The target is a bacterial protein containing the HicB-like antitoxin domain of a toxin-antitoxin system.

Target sequence: MMNSRHLQYNVIFRPEPEGGFTALVPSLAGCISFGKDLSKAKEMIIDAIQGYLASLQKHGEPIPSDDENFVSSISIPKSLKAHYA

Starting minibinder sequence: SEELTEEEVKELVEELVEEIEELIERNEELLKRIDPQPGPVEPFLRYVRERVKRARKAKNGVEQAEKLAERLIEIKQILEELEKETRERLARQ

This is the structural model for those sequences.
Amino acid sequence: MMNSRHLQYNVIFRPEPEGGFTALVPSLAGCISFGKDLSKAKEMIIDAIQGYLASLQKHGEPIPSDDENFVSSISIPKSLKAHYA
Amino acid sequence: SEELTEEEVKELVEELVEEIEELIERNEELLKRIDPQPGPVEPFLRYVRERVKRARKAKNGVEQAEKLAERLIEIKQILEELEKETRERLARQ
């Protein structure tokens, strides 16, 4: 049985050229963090989400969640060309 | 566009870091002068400070350093747009 008492947020982790990872939450505009490795980036984005939600509650704004959302990947044929440099 | 040498890319990264640090400082000063608005500007500036701190220590080969410069250019553009928007808000205040 899943624990239904948690809010769910999808997180994107992006490795950066200088090392480390950016973490961002698309459903929370501007909720972003950085960590030197995935473990730290996860820790930092959890903290950022909690602060973001506290701010929304303080200002009486709606609390979004990804509880009803799902994530999928869509393949695009390579026949479309990116910009040539 | 000609490929940059390793030294040219490293100089570009250093210049971008310096410009970004100046933009952070300017944005922080401007934001003290407006009423708080909903939004994530302070966390974004903190994020940029961490990215820049790591960029200063990076020891990349040419290809990774070029990617870093591209990411720093993106950050610089966001900070420039933020500064422009903040100045426009101050003009309306």

Every structure and binding outcome here is a computer prediction, not a measurement.

Binder residue P40, in helix 2, rests against target G30. Is P40S a replacement I'd regret ordering? Not really; predicted binding is about the same, and the starting design remains the baseline. S40 touches target Y52 instead, while binder P36 and F44 pick up target H59 and I32, respectively. These contacts may simply offset the lost one.

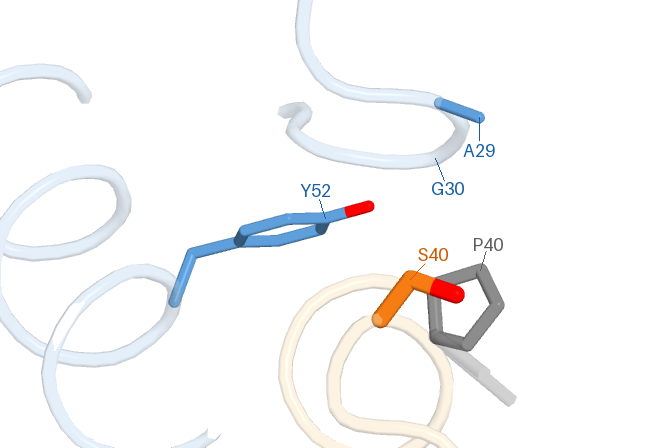
P40S near target A29, G30 and Y52, with the old side chain gray, the new one orange and target residues blue. Only one of the repeated predictions is pictured each time, with dashes for its possible hydrogen bonds; a bond that most other predictions lack is treated as absent in the text.

Binder R51, in helix 2, forms salt bridges with target E16 and E18, touches F34 and lies near the like-charged R14. If the baseline acquires R51N, which way does binding move? Sharply downward, the prediction says. The mutant has no reliable pose, probably because short, neutral asparagine cannot bridge the two glutamates.

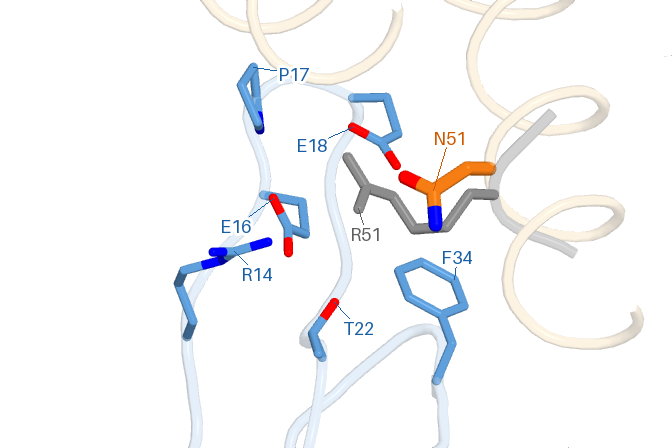
R51N laid onto the baseline pose, beside target R14, E16, E18 and F34.

Binder Y47, in helix 2, hydrogen-bonds to target T22 and lies across T22, I32, S33 and F34. My budget covers only mutants that improve binding, so does Y47K qualify? It doesn't; predicted binding falls. The binder sits differently, with K47 touching only target F34. A flexible, charged chain seems a poor substitute for a ring on these strands.

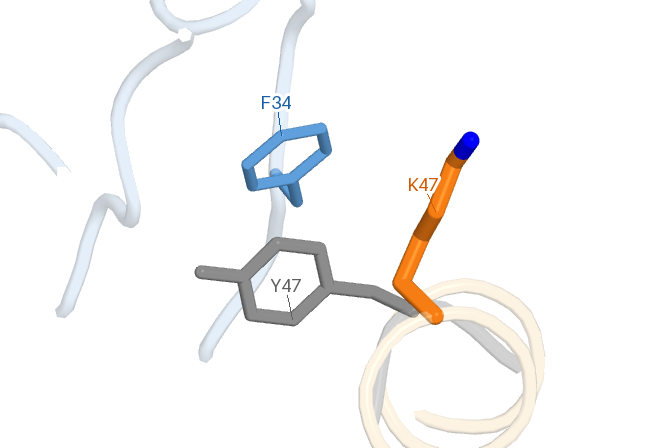
Y47K beside target F34, with the old binder laid onto the new pose.

Would I regret ordering R51D, which puts aspartate where the binder pairs with target E16 and E18? Probably; modelled binding is far worse. No dependable pose emerges, and the likely cause is that attraction to the glutamates turns into repulsion.

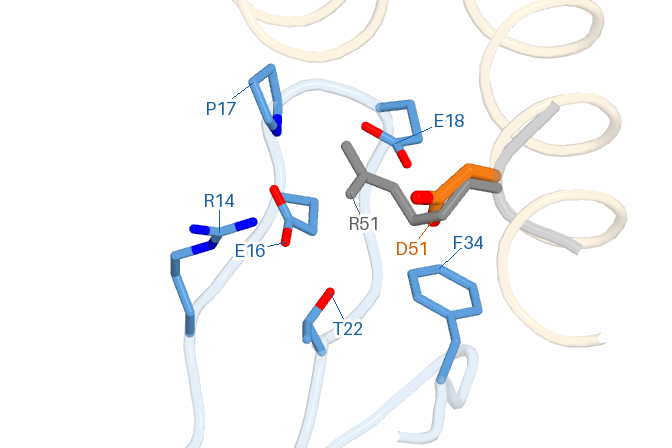
R51D laid onto the baseline pose, near target R14, E16, E18 and F34.

Suppose Y47S puts serine in place of the binder ring that covers target T22 and I32 through F34. Where does binding go? Downward, by prediction, and the binder cannot be placed with confidence. Serine keeps a hydroxyl, but presumably neither reaches target T22 nor covers the surface around it.

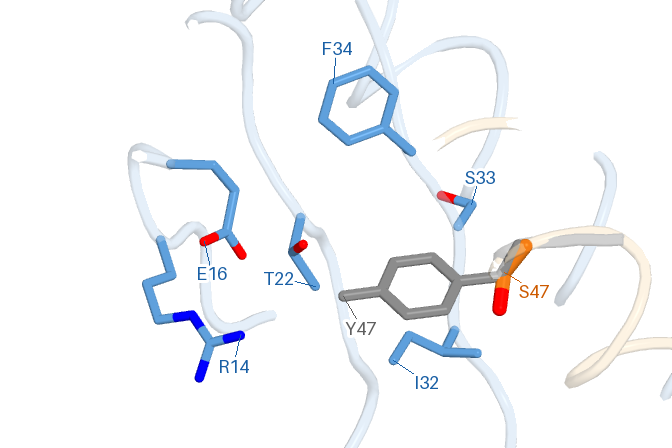
Y47S laid onto the baseline pose, facing target T22, I32, S33 and F34.

R51E gives the binder a glutamate at the position that bridges target E16 and E18. Does it earn a place in a budget reserved for improvements? No; computed binding drops steeply, with no trustworthy pose. Glutamate reaches farther than aspartate but likely meets the same repulsion.

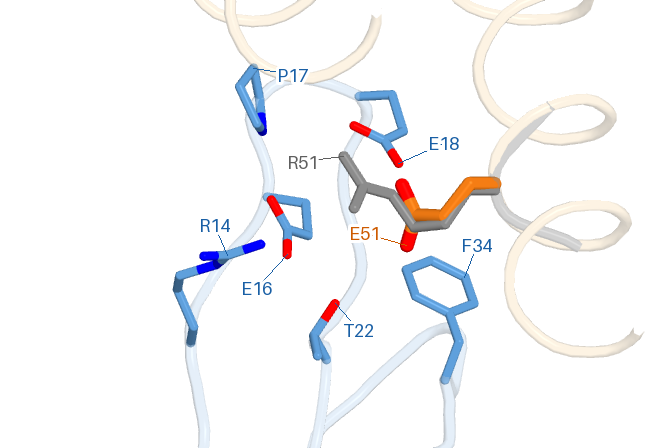
R51E laid onto the baseline pose, near target R14, E16, E18 and F34.

Binder R54, in helix 2, hydrogen-bonds to the backbone of target E18 and leans on E18 and F34. Is R54N an order I'd regret? Not really; predicted binding holds, and the baseline stays. N54 makes no lasting target contact, and the pose shifts, parting binder P40 from target G30 and binder L68 from target P17. The contacts don't explain why this costs so little.

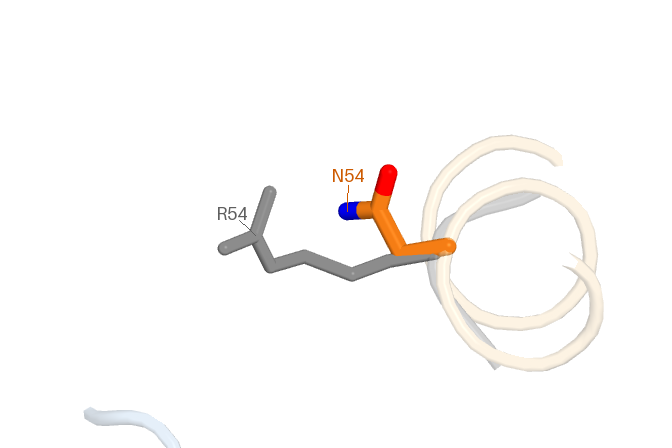
R54N with the old binder laid onto the new pose and no target residue close enough to draw.

Binder L68, in helix 3, sits against target loop residues P17 and E18. In which direction would L68D move binding? The expected direction is down. The binder adopts a different pose in which D68 has no stable target partner. Aspartate plausibly both sacrifices nonpolar packing and brings negative charge too near an acidic loop.

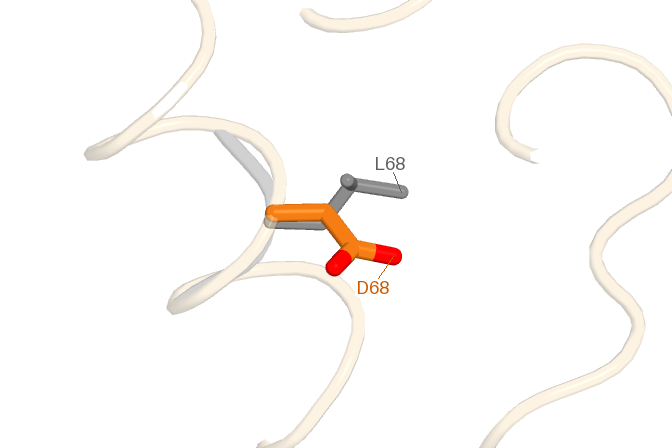
L68D with the old binder laid onto the new pose and no target residue near enough to show.

Binder P43, in helix 2, has no consistent contact with the target. If I pay only for better binding, does P43F qualify? It does; predicted binding rises, and this mutant becomes the baseline. F43 settles against target A48 and G51, suggesting that a larger hydrophobic side chain fills unused space over these small residues. Removing proline may also help the helix.

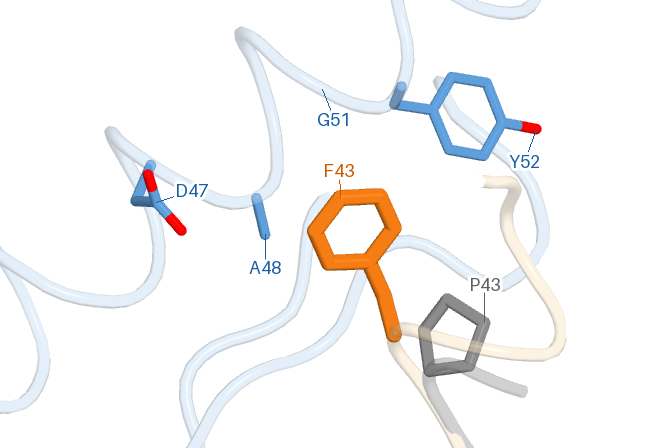
P43F beside target D47, A48, G51 and Y52.

Binder A55, in helix 2, only grazes target E18. Would I be sorry to have ordered A55I? No, it improves modelled binding and joins P43F in the baseline. I55 makes fuller contact with target E18, probably by resting its added bulk on the nonpolar part of the glutamate.

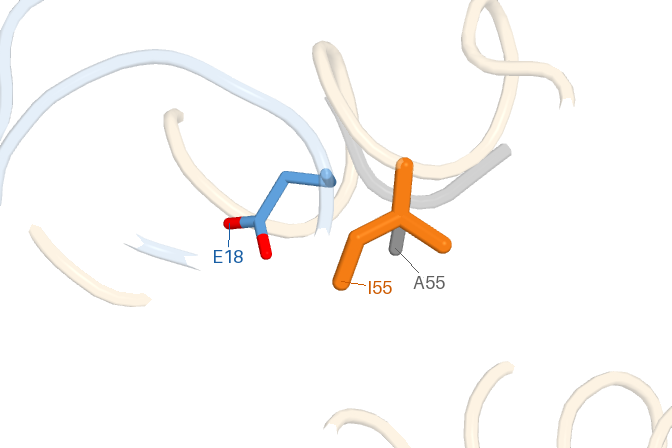
A55I next to target E18.

Binder E50, in helix 2, lies against target F34. Were the baseline to acquire E50V, where would binding head? Downward in the prediction, so E50 stays. V50 still touches target F34, and binder R54 even gains a hydrogen bond to the backbone of target G19. The contacts don't account for the decline, though valine's weaker preference for helices could contribute.

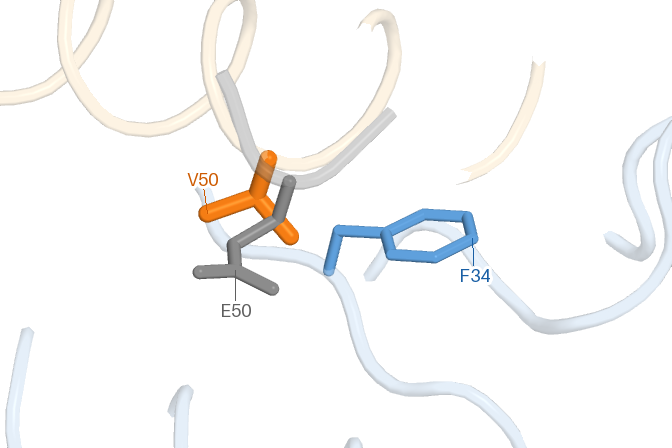
E50V next to target F34.

Binder R51 still pairs with target E16 and E18 and touches F34. Does R51H make the cut when only gains are funded? It doesn't; predicted binding is far weaker, and no convincing pose is found. Histidine is shorter than arginine and mostly uncharged at neutral pH, so it probably cannot sustain the salt bridges.

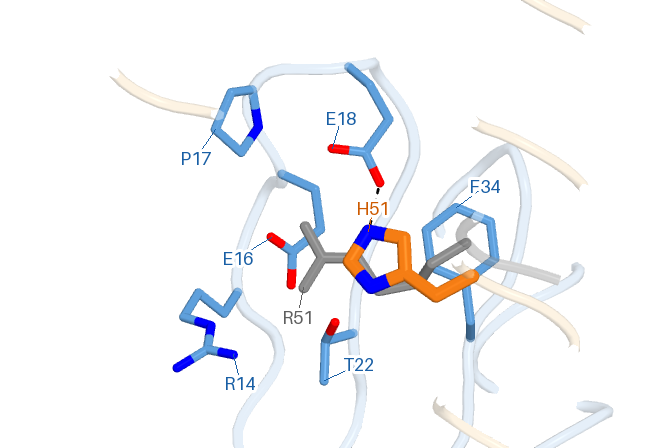
R51H among target R14, E16, E18 and F34.

Y47N puts an amide where the binder hydrogen-bonds to target T22 and covers I32 through F34. Would I regret that order? Probably; computed binding worsens. In a shifted pose, N47 hydrogen-bonds to the backbone of target F34 and touches F34 and M44. Other contacts appear, including a salt bridge from binder E74 to target R14. However, binder F43 leaves target G51, binder E50 leaves target F34, and binder R54 loses its backbone bond with target E18. The new contacts apparently cannot make up for the tyrosine's fit.

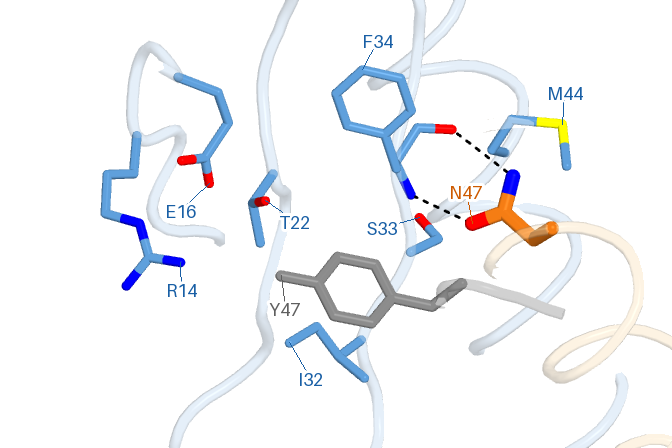
Y47N with target T22, I32, S33, F34 and M44.

In the current baseline, binder F43 touches target G51. Which way would binding go with F43L? Upward, as modelled, and L43 is carried forward alongside I55. The leucine nestles against target A48 and Y52, and binder R46 gains a hydrogen bond to target S33. Both hydrophobic replacements help at this position, but leucine's smaller, branched shape seems to fit the target helix better.

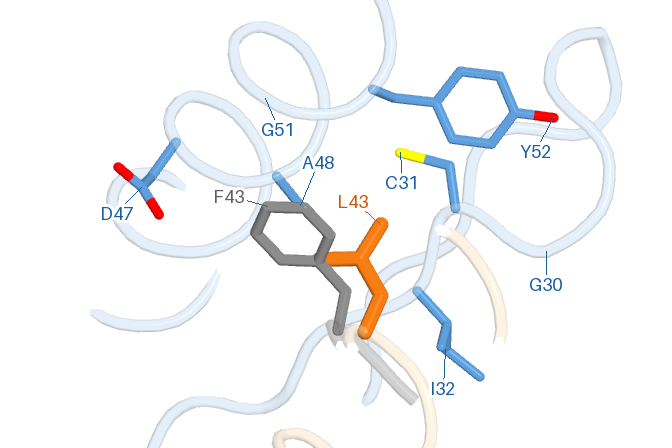
F43L near target I32, D47, A48, G51 and Y52.

Binder R71, in helix 3, forms a salt bridge with target E16 while touching the like-charged R14. Does R71W qualify for my improvements-only budget? No; predicted binding is flat, and R71 stays. W71 has no persistent target contact. Losing the salt bridge may be balanced by relief from repulsion, or the position may matter little.

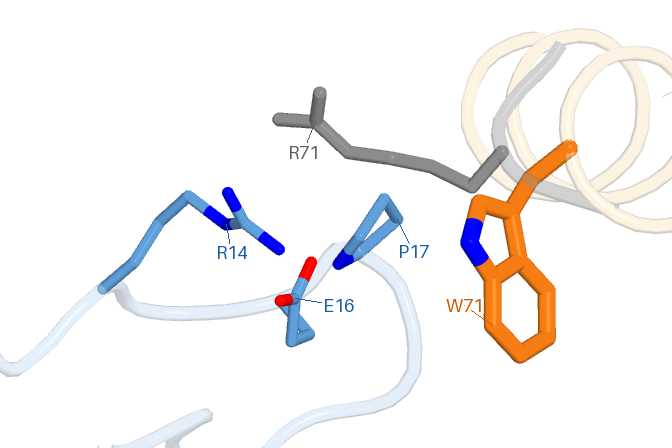
R71W near target R14, E16 and P17.

Binder P40 still rests on target G30. Is P40A something I'd regret ordering? Not really; expected binding is about level, and the baseline is kept. A40 only brushes target A29 and G30, which suggests, as serine does here, that proline's contact contributes little.

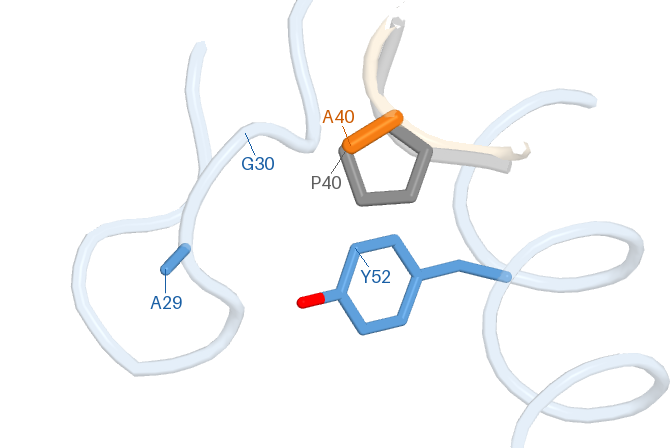
P40A beside target A29, G30 and Y52.

The best design carries P43L, reached by way of P43F, together with A55I. It is predicted to bind far better than the starting design, with a confidently modelled interface.

Final sequence: SEELTEEEVKELVEELVEEIEELIERNEELLKRIDPQPGPVELFLRYVRERVKRIRKAKNGVEQAEKLAERLIEIKQILEELEKETRERLARQ

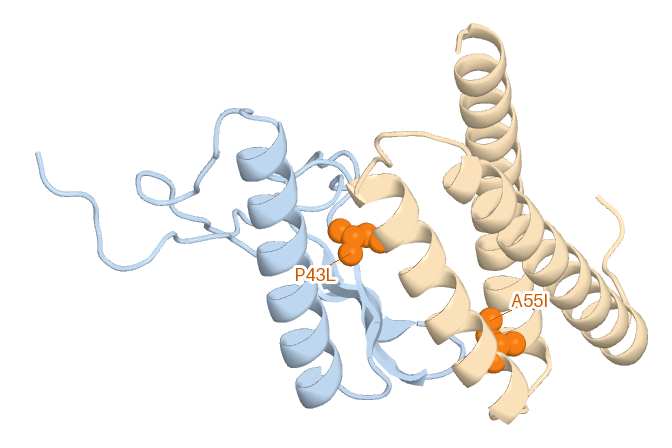
The final complex, with the target pale blue, the binder pale orange and the side chains that differ from the start as orange spheres.

The predictions favor a binder anchored through helix 2, with arginine at 51 to pair with target E16 and E18, and tyrosine at 47 to hydrogen-bond to target T22 and cover I32 through F34. They reward hydrophobic side chains on either side of these anchors: leucine at 43, ahead of phenylalanine, against target A48 and Y52, and isoleucine at 55 against target E18. They also favor keeping binder E50 beside target F34 and binder L68 on target P17 and E18.

Binder positions 40, 54 and 71 tolerate the replacements tried, with no predicted gain. The predictions argue most strongly against acidic or shorter neutral residues at binder position 51, and also against lysine or small polar residues at 47, valine at 50 and aspartate at 68.